# Changes to a nanobody against a Bacteroidota DUF5618 domain-containing protein

Target sequence: MENTVQEARRYLSNAREILSEKAKKNGIYYNDIKYVKLAGRAAYSGVLVALDGLLGKKDTRKSVEWYQEKLGKVDKKALTAFNSAYKILHLSMAYDGIELVSVSKDGLKQAEALINWVETRTAAA

Starting nanobody (VHH) sequence: QWQLVESGGGLVQAGGSLRLSCTASGFTVSNYLMGWYRQTAGNEREWVAFITTNGFTYYADSVKGRFTISRDNAKNTVYLQMNSLKPEDTAVYYCATRRGNRGISFSWGQGTPVTVSS

The two are predicted to dock like this:
Amino acid sequence: MENTVQEARRYLSNAREILSEKAKKNGIYYNDIKYVKLAGRAAYSGVLVALDGLLGKKDTRKSVEWYQEKLGKVDKKALTAFNSAYKILHLSMAYDGIELVSVSKDGLKQAEALINWVETRTAAA
Amino acid sequence: QWQLVESGGGLVQAGGSLRLSCTASGFTVSNYLMGWYRQTAGNEREWVAFITTNGFTYYADSVKGRFTISRDNAKNTVYLQMNSLKPEDTAVYYCATRRGNRGISFSWGQGTPVTVSS
């Protein structure tokens, strides 16, 4: 469990590094959106690693709806954060490569909040 | 050939509304991130709004709550509904889409001028 949280944080650190070193920030934009896409994929993977460590891994295929259902039973604030992470990291960044720096910052903030939530909940158990 | 044609600009009093249209040809608007920008003389183009392929919208702080970007996929058209207009919104408005993966590489329309009088 701590190992999956540590792994999730490594994914998030990699996403930050990709954005800072390769995406070529200029003002409010990233100029190389290929790396916005890669960072979004990395950060979203970190979210899923953390959630899998908490929610279990019996399903051979986990859909967005699976995570939404499981989180809805556990914590409504976590569900809201997951929906934001899915929208920003998976759809706006990984799929669309949105070049706005503020959007990527918000997505990484949601990822960090979820990983922190998993860590806190695991420690309390 | 990718083409974008803006329309709907004009002269309007402060507090009024305008709806801009951007019709695309050569590509399908729902497959690309689409945006609106604006420009005043002697300045760089300023980002106004984006609509993603999945339909999520993002706005510059200066227009949040007043402007709405939307699209009609059947007409291959993107709209900018501008409400509560201010003299500061006076600009030439451009529709744009990104054409490549490296850097900002845009296909632009010719623009539609908007003048907001006090």

The site comprised helix and loop residues in two target segments, I28 to K37 and K87 to V103. Numbering is sequential along each chain and follows no antibody scheme. All structures and binding effects were computed, so they are plausible estimates rather than measurements.

At the start, the binder's CDR2 lay across the second segment, with CDR1 L33 and framework W47 alongside. CDR3 reached both segments.

## Round 1: Y58H, N101L and I104L

In CDR2, Y58 lay against target K87, S92, I98 and V103 and hydrogen-bonded to S92. In CDR3, N101 hydrogen-bonded to target K37, and I104 grazed target N31. The predicted binding outlook was negative, and the starting design remained the running best.

H58 kept the hydrogen bond but lost packing against target K87 and S92, while L101 made no lasting contact. These losses probably outweighed L104's new packing against target Y29, N31 and E99.

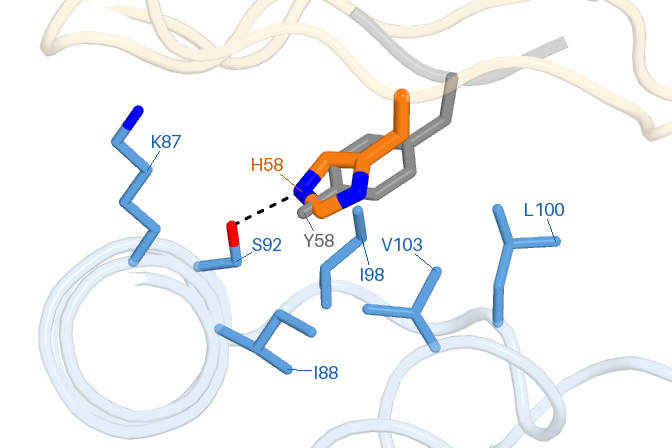
Y58H is shown with the old side chain in gray, the new one in orange, and target residues including K87, S92 and I98 in blue. Here and below, any dashes link polar atoms that lie close in one sampled model; a bond that most other predictions lack is treated as absent in the text.

## Round 2: N54F, R102S and F106Y

N54 in CDR2 touched target L91, while R102 and F106 in CDR3 brushed target D32 and E99, respectively. The modelled effect on binding was a probable improvement, and the variant became the running best.

F54 reached target Y95 as well as L91, Y106 hydrogen-bonded to target E99, and S102 stayed peripheral. Binder R98 also gained packing against target E99. The added ring and hydroxyl plausibly both helped, although neither was tested alone.

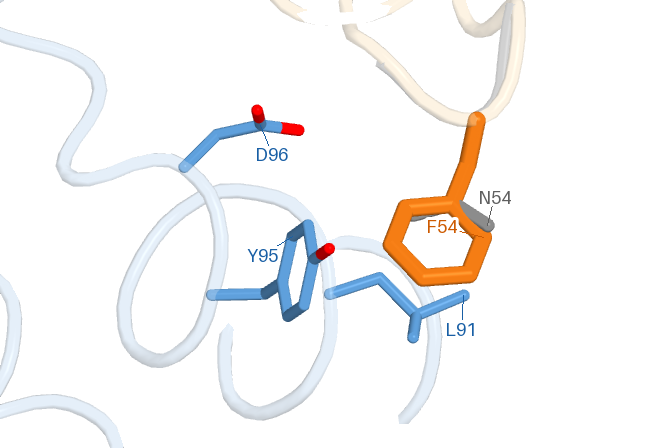
N54F is shown with target L91, Y95 and D96.

## Round 3: F50K, T52N and Y58D

Within CDR2, F50 covered target I98, E99 and L100, T52 skimmed target S92, D96 and I98, and Y58 occupied the patch around target S92. The changes were predicted to weaken affinity greatly and were dropped.

The variant could not be placed reliably, so its contacts were unknown. Replacing two aromatic rings with charges over a largely nonpolar surface was probably costly.

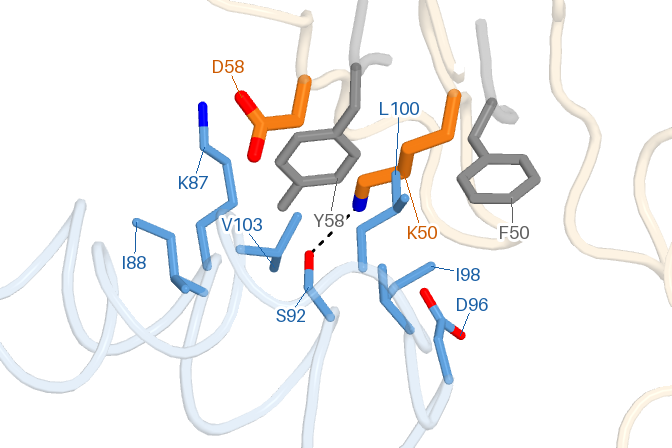
Y58D and F50K are shown with target K87, S92, I98, L100 and V103.

## Round 4: L33W, R98P and I104M

Binder L33 rested on target I98. In CDR3, R98 formed a salt bridge with target E99 and hydrogen-bonded to the target backbone at D96 and G97, while I104 now touched target N31, I33 and E99. Computed binding strength shrank sharply, leaving the running best unchanged.

P98 and M104 held no stable contacts, and binder Y58 lost target K87 and I98. Gains elsewhere, including a hydrogen bond from W33 to the target D96 backbone, did not compensate. Proline's lack of charge and hydrogen-bond donors was a likely cause.

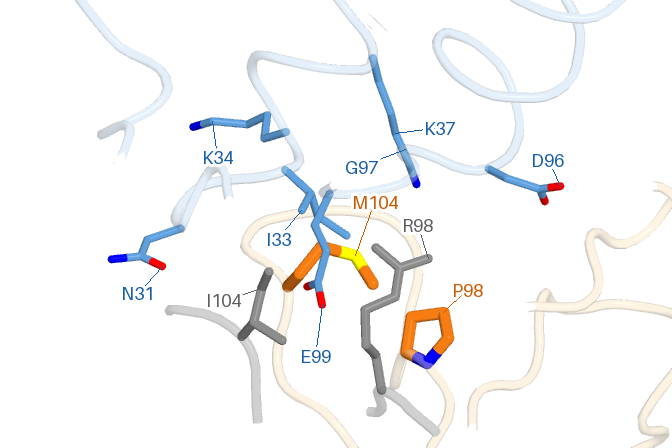
R98P and I104M are shown with target N31, I33, D96, G97 and E99.

## Round 5: Y58T, R98K and G100D

Y58 bonded to target S92, R98 engaged target D96, G97 and E99, and G100 in CDR3 grazed target I33. In the modelled complex, the combination was strongly affinity-reducing and was discarded.

No dependable binding geometry emerged. Lysine retains arginine's charge but not its branched array of donors, which may have mattered, as may the missing ring or the added acid.

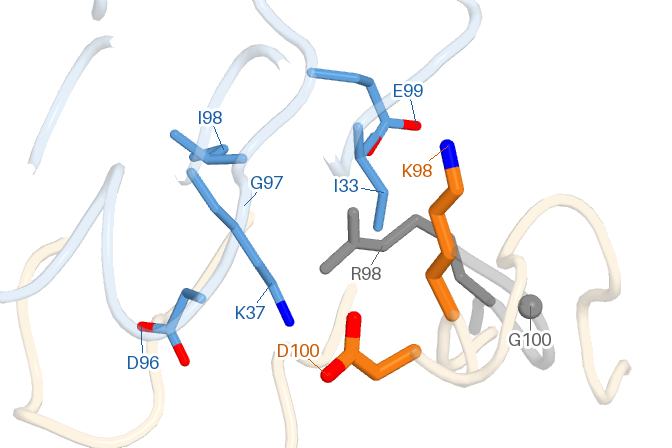
R98K and G100D are shown with target I33, D96, G97 and E99.

## Round 6: T53R and R98N

T53 in CDR2 hydrogen-bonded to target D96 through both backbone and side chain, and R98 held the same target loop. The variant was predicted to bind less tightly than the running best and was not kept.

R53 gained a salt bridge with target D96 and a hydrogen bond to the target Y95 backbone. N98 touched target I33 and kept the D96 backbone bond but lost G97 and E99. The new salt bridge apparently could not replace the original network.

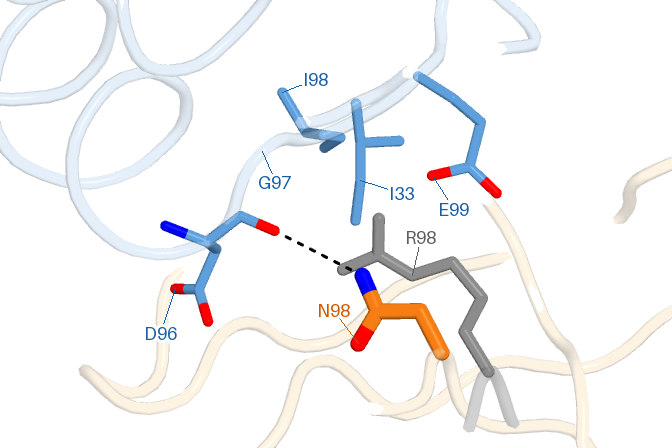
R98N is shown with target I33, D96, G97 and E99.

## Round 7: L33D, F50I and T53V

L33 and F50 both leaned on target I98, F50 also met target E99 and L100, and T53 bonded to target D96. The computed outlook for binding was negative, so the running best stood.

Binder D33 sat near the like charges of target D96 and E99, I50 no longer reached E99, and V53 lost the hydrogen bonds to D96. Repulsion and lost contacts probably both contributed.

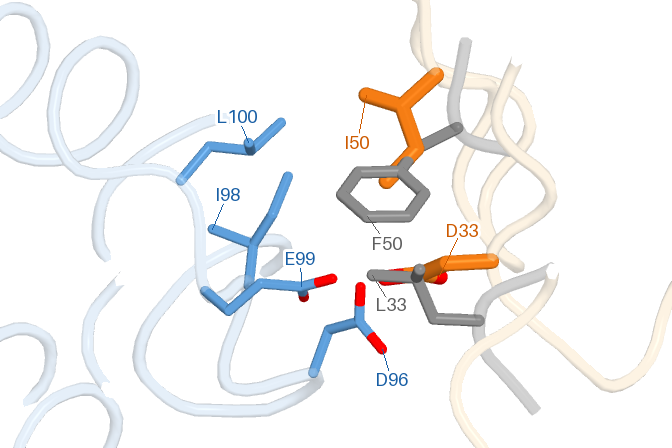
F50I and L33D are shown with target D96, I98, E99 and L100.

## Round 8: Y58R, N101W and G103V

Y58 spanned target K87, S92, I98 and V103. In CDR3, N101 bonded to target K37 and paired backbones with target I33, as G103 did with target N31. The prediction was a probable impairment, and the changes were set aside.

R58 formed a salt bridge with target D106 but retained only V103 from its former patch. W101 lay against target K37, and both backbone pairings disappeared. The bulkier residues may have displaced CDR3.

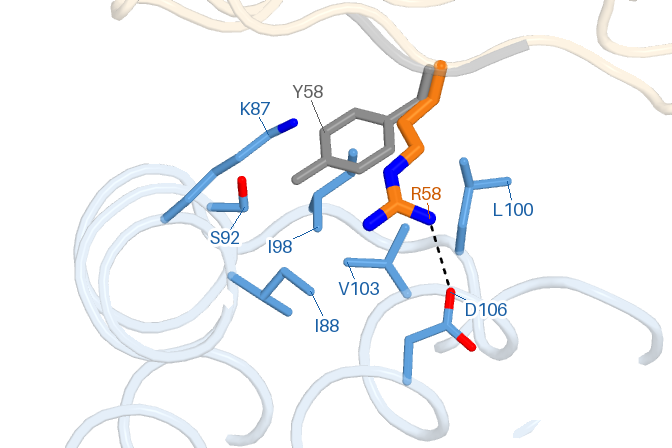
Y58R is shown with target S92, I98, V103 and D106.

## Round 9: F54S, Y58F and N101Y

F54 contacted target L91 and Y95, Y58 bonded to target S92, and N101 bonded to target I33 and K37. These changes weakened predicted affinity and were not carried forward.

S54 lost target Y95, F58 lost target K87 and the S92 hydrogen bond, and Y101 only brushed target I33 and K34. This suggested a role for the Y58 hydroxyl, although all three positions gave up contacts.

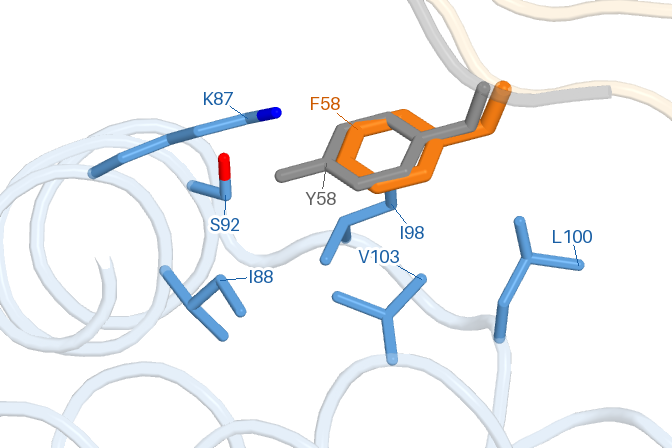
Y58F is shown with target K87, S92, I98 and V103.

## Round 10: F54I, N101G and S102N

F54 sat on target L91 and Y95, N101 held target I33 and K37, and S102 skimmed target N31 and D32. The expected strength of binding fell, and the running best was retained.

I54 merely grazed target D96. G101 bonded to target K37 through its backbone but lost the pairing with target I33, while N102 picked up target K34. The lost ring packing and a more flexible CDR3 were plausible causes.

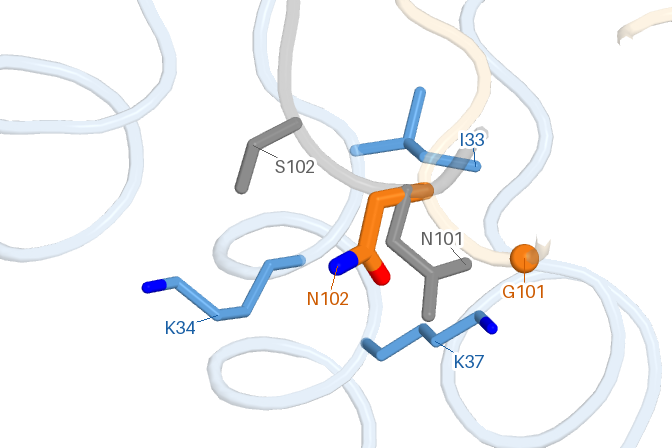
N101G and S102N are shown with target I33, K34 and K37, with the old binder laid onto the new pose.

## Round 11: F54H and G100S

F54 lay against target L91 and Y95, and G100 lightly touched target I33. In the modelled complex, the pair was roughly affinity-neutral and did not displace the running best.

H54 and S100 reproduced the earlier contacts. Given the serine and isoleucine variants, this suggested that a flat ring mattered more at position 54 than hydrophobicity alone.

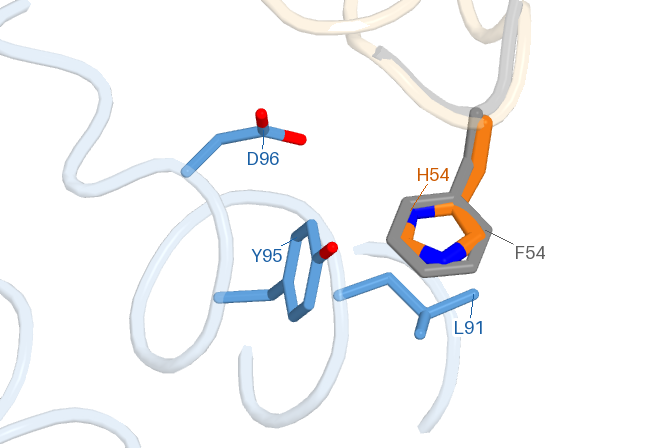
F54H is shown with target L91, Y95 and D96.

## Round 12: T53Y, F54Y and R98I

T53 bonded to target D96, F54 covered target L91 and Y95, and R98 engaged target D96, G97 and E99. The variant was computed to bind far less tightly than the running best and was dropped.

Its placement was too uncertain to assign contacts. Removing both side chains that hydrogen-bonded to target D96 may have destabilized the interface, and the effect of F54Y could not be separated.

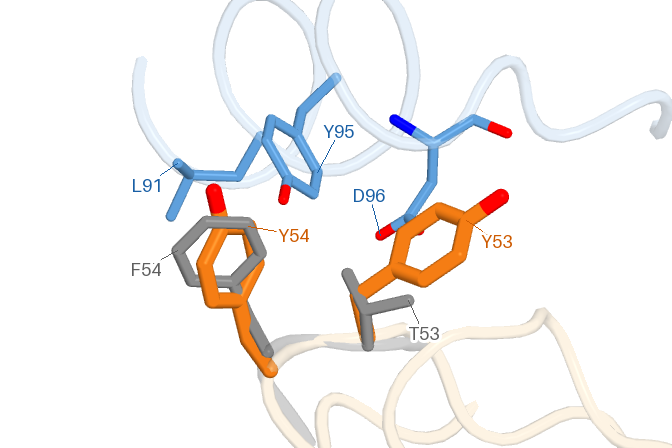
F54Y and T53Y are shown with target L91, Y95 and D96, with the variant laid onto the earlier design's pose.

## Round 13: N101D, G103Y and I104L

N101 bonded to target I33 and K37, G103 paired backbones with target N31, and I104 touched target N31, I33 and E99. The predicted binding outlook was positive, and all three changes entered the running best.

D101 formed a salt bridge with target K37, Y103 rested against target N31, and L104 had no persistent contact. Charge pairing was the likeliest benefit, since aspartate adds a negative charge at nearly asparagine's size, but no variant isolated it.

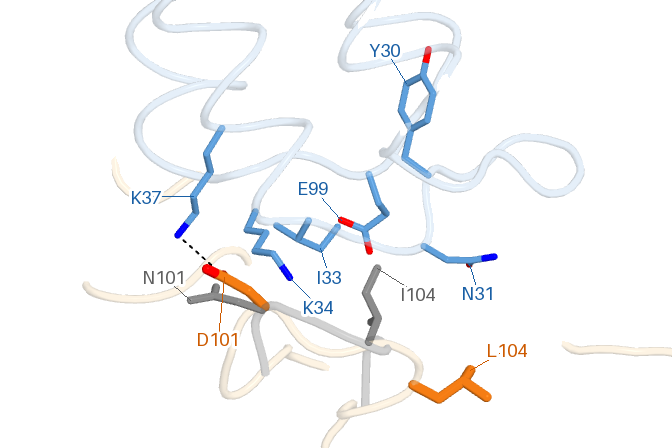
N101D and I104L are shown with target N31, I33, K34, K37 and E99.

## Round 14: Y32R and L33I

In CDR1, Y32 had no consistent contact, and L33 touched target I98. The modelled effect was a probable improvement, and both changes were carried forward.

Binder I33 met target D96 as well as I98, while R32 still made no lasting contact. Isoleucine's branching may have fitted better, or arginine may have attracted the acidic target loop from a distance. The contacts did not settle which.

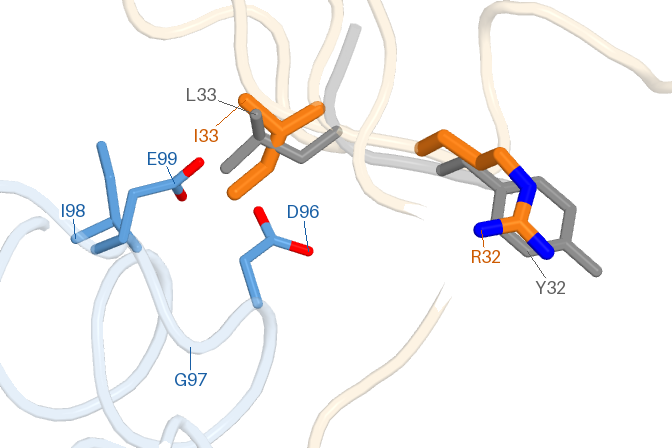
L33I and Y32R are shown with target D96, G97, I98 and E99.

## Round 15: R98Y, Y103D and Y106D

R98 engaged target I33, D96, G97 and E99, Y103 now only brushed target N31, and Y106 bonded to target E99. The changes greatly weakened predicted affinity and were discarded.

Y98 touched and hydrogen-bonded to target E99 alone, and neither new aspartate held a contact. Binder D101 also lost target I33 and K37. Removing a positive charge and adding acids near an acidic loop probably loosened CDR3.

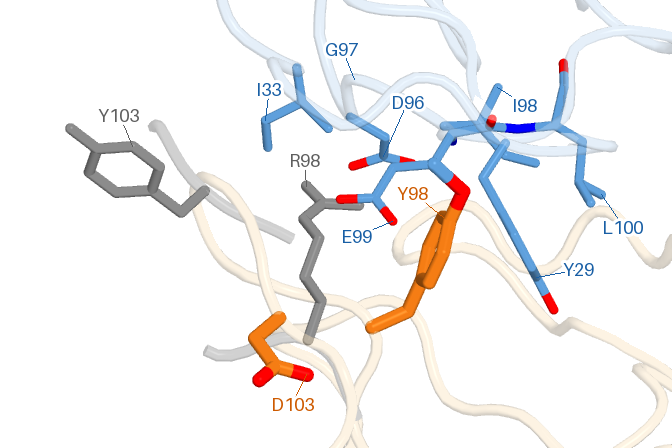
R98Y and Y103D are shown with target I33, D96, G97 and E99.

## The best design and what the predictions favor

The best design came from round 14 and carried Y32R, L33I, N54F, N101D, R102S, G103Y, I104L and F106Y. It was predicted to bind far better than the start, with a confidently modelled interface. In this complex, L104 lay against target Y29, N31 and E99 and paired backbones with N31.

Final sequence: QWQLVESGGGLVQAGGSLRLSCTASGFTVSNRIMGWYRQTAGNEREWVAFITTFGFTYYADSVKGRFTISRDNAKNTVYLQMNSLKPEDTAVYYCATRRGDSYLSYSWGQGTPVTVSS

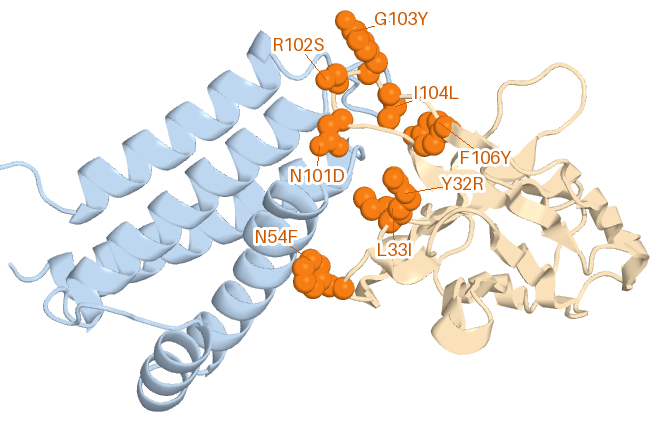
The whole final complex is shown with the target in pale blue, the binder in pale orange and the changed side chains as orange spheres.

Because changes came in groups, preferences at single positions remain inferences. At the target's acidic D96 to E99 loop, the predictions favor binder R98, supported by the hydroxyls of T53 and Y106. On the neighboring, largely nonpolar surface, they favor binder F50 and Y58, a flat ring at 54 and an aliphatic residue at 33. Binder W47 and F56 also sat in the interface but were never varied. Opposite target K37, they favor a short acidic residue at 101.

The predictions disfavor replacing binder R98 or Y58, since every variant that did so fared worse, even with lysine or phenylalanine, respectively. They also argue against acids near target D96 and E99, charges in place of the CDR2 rings, and bulky residues at binder position 101.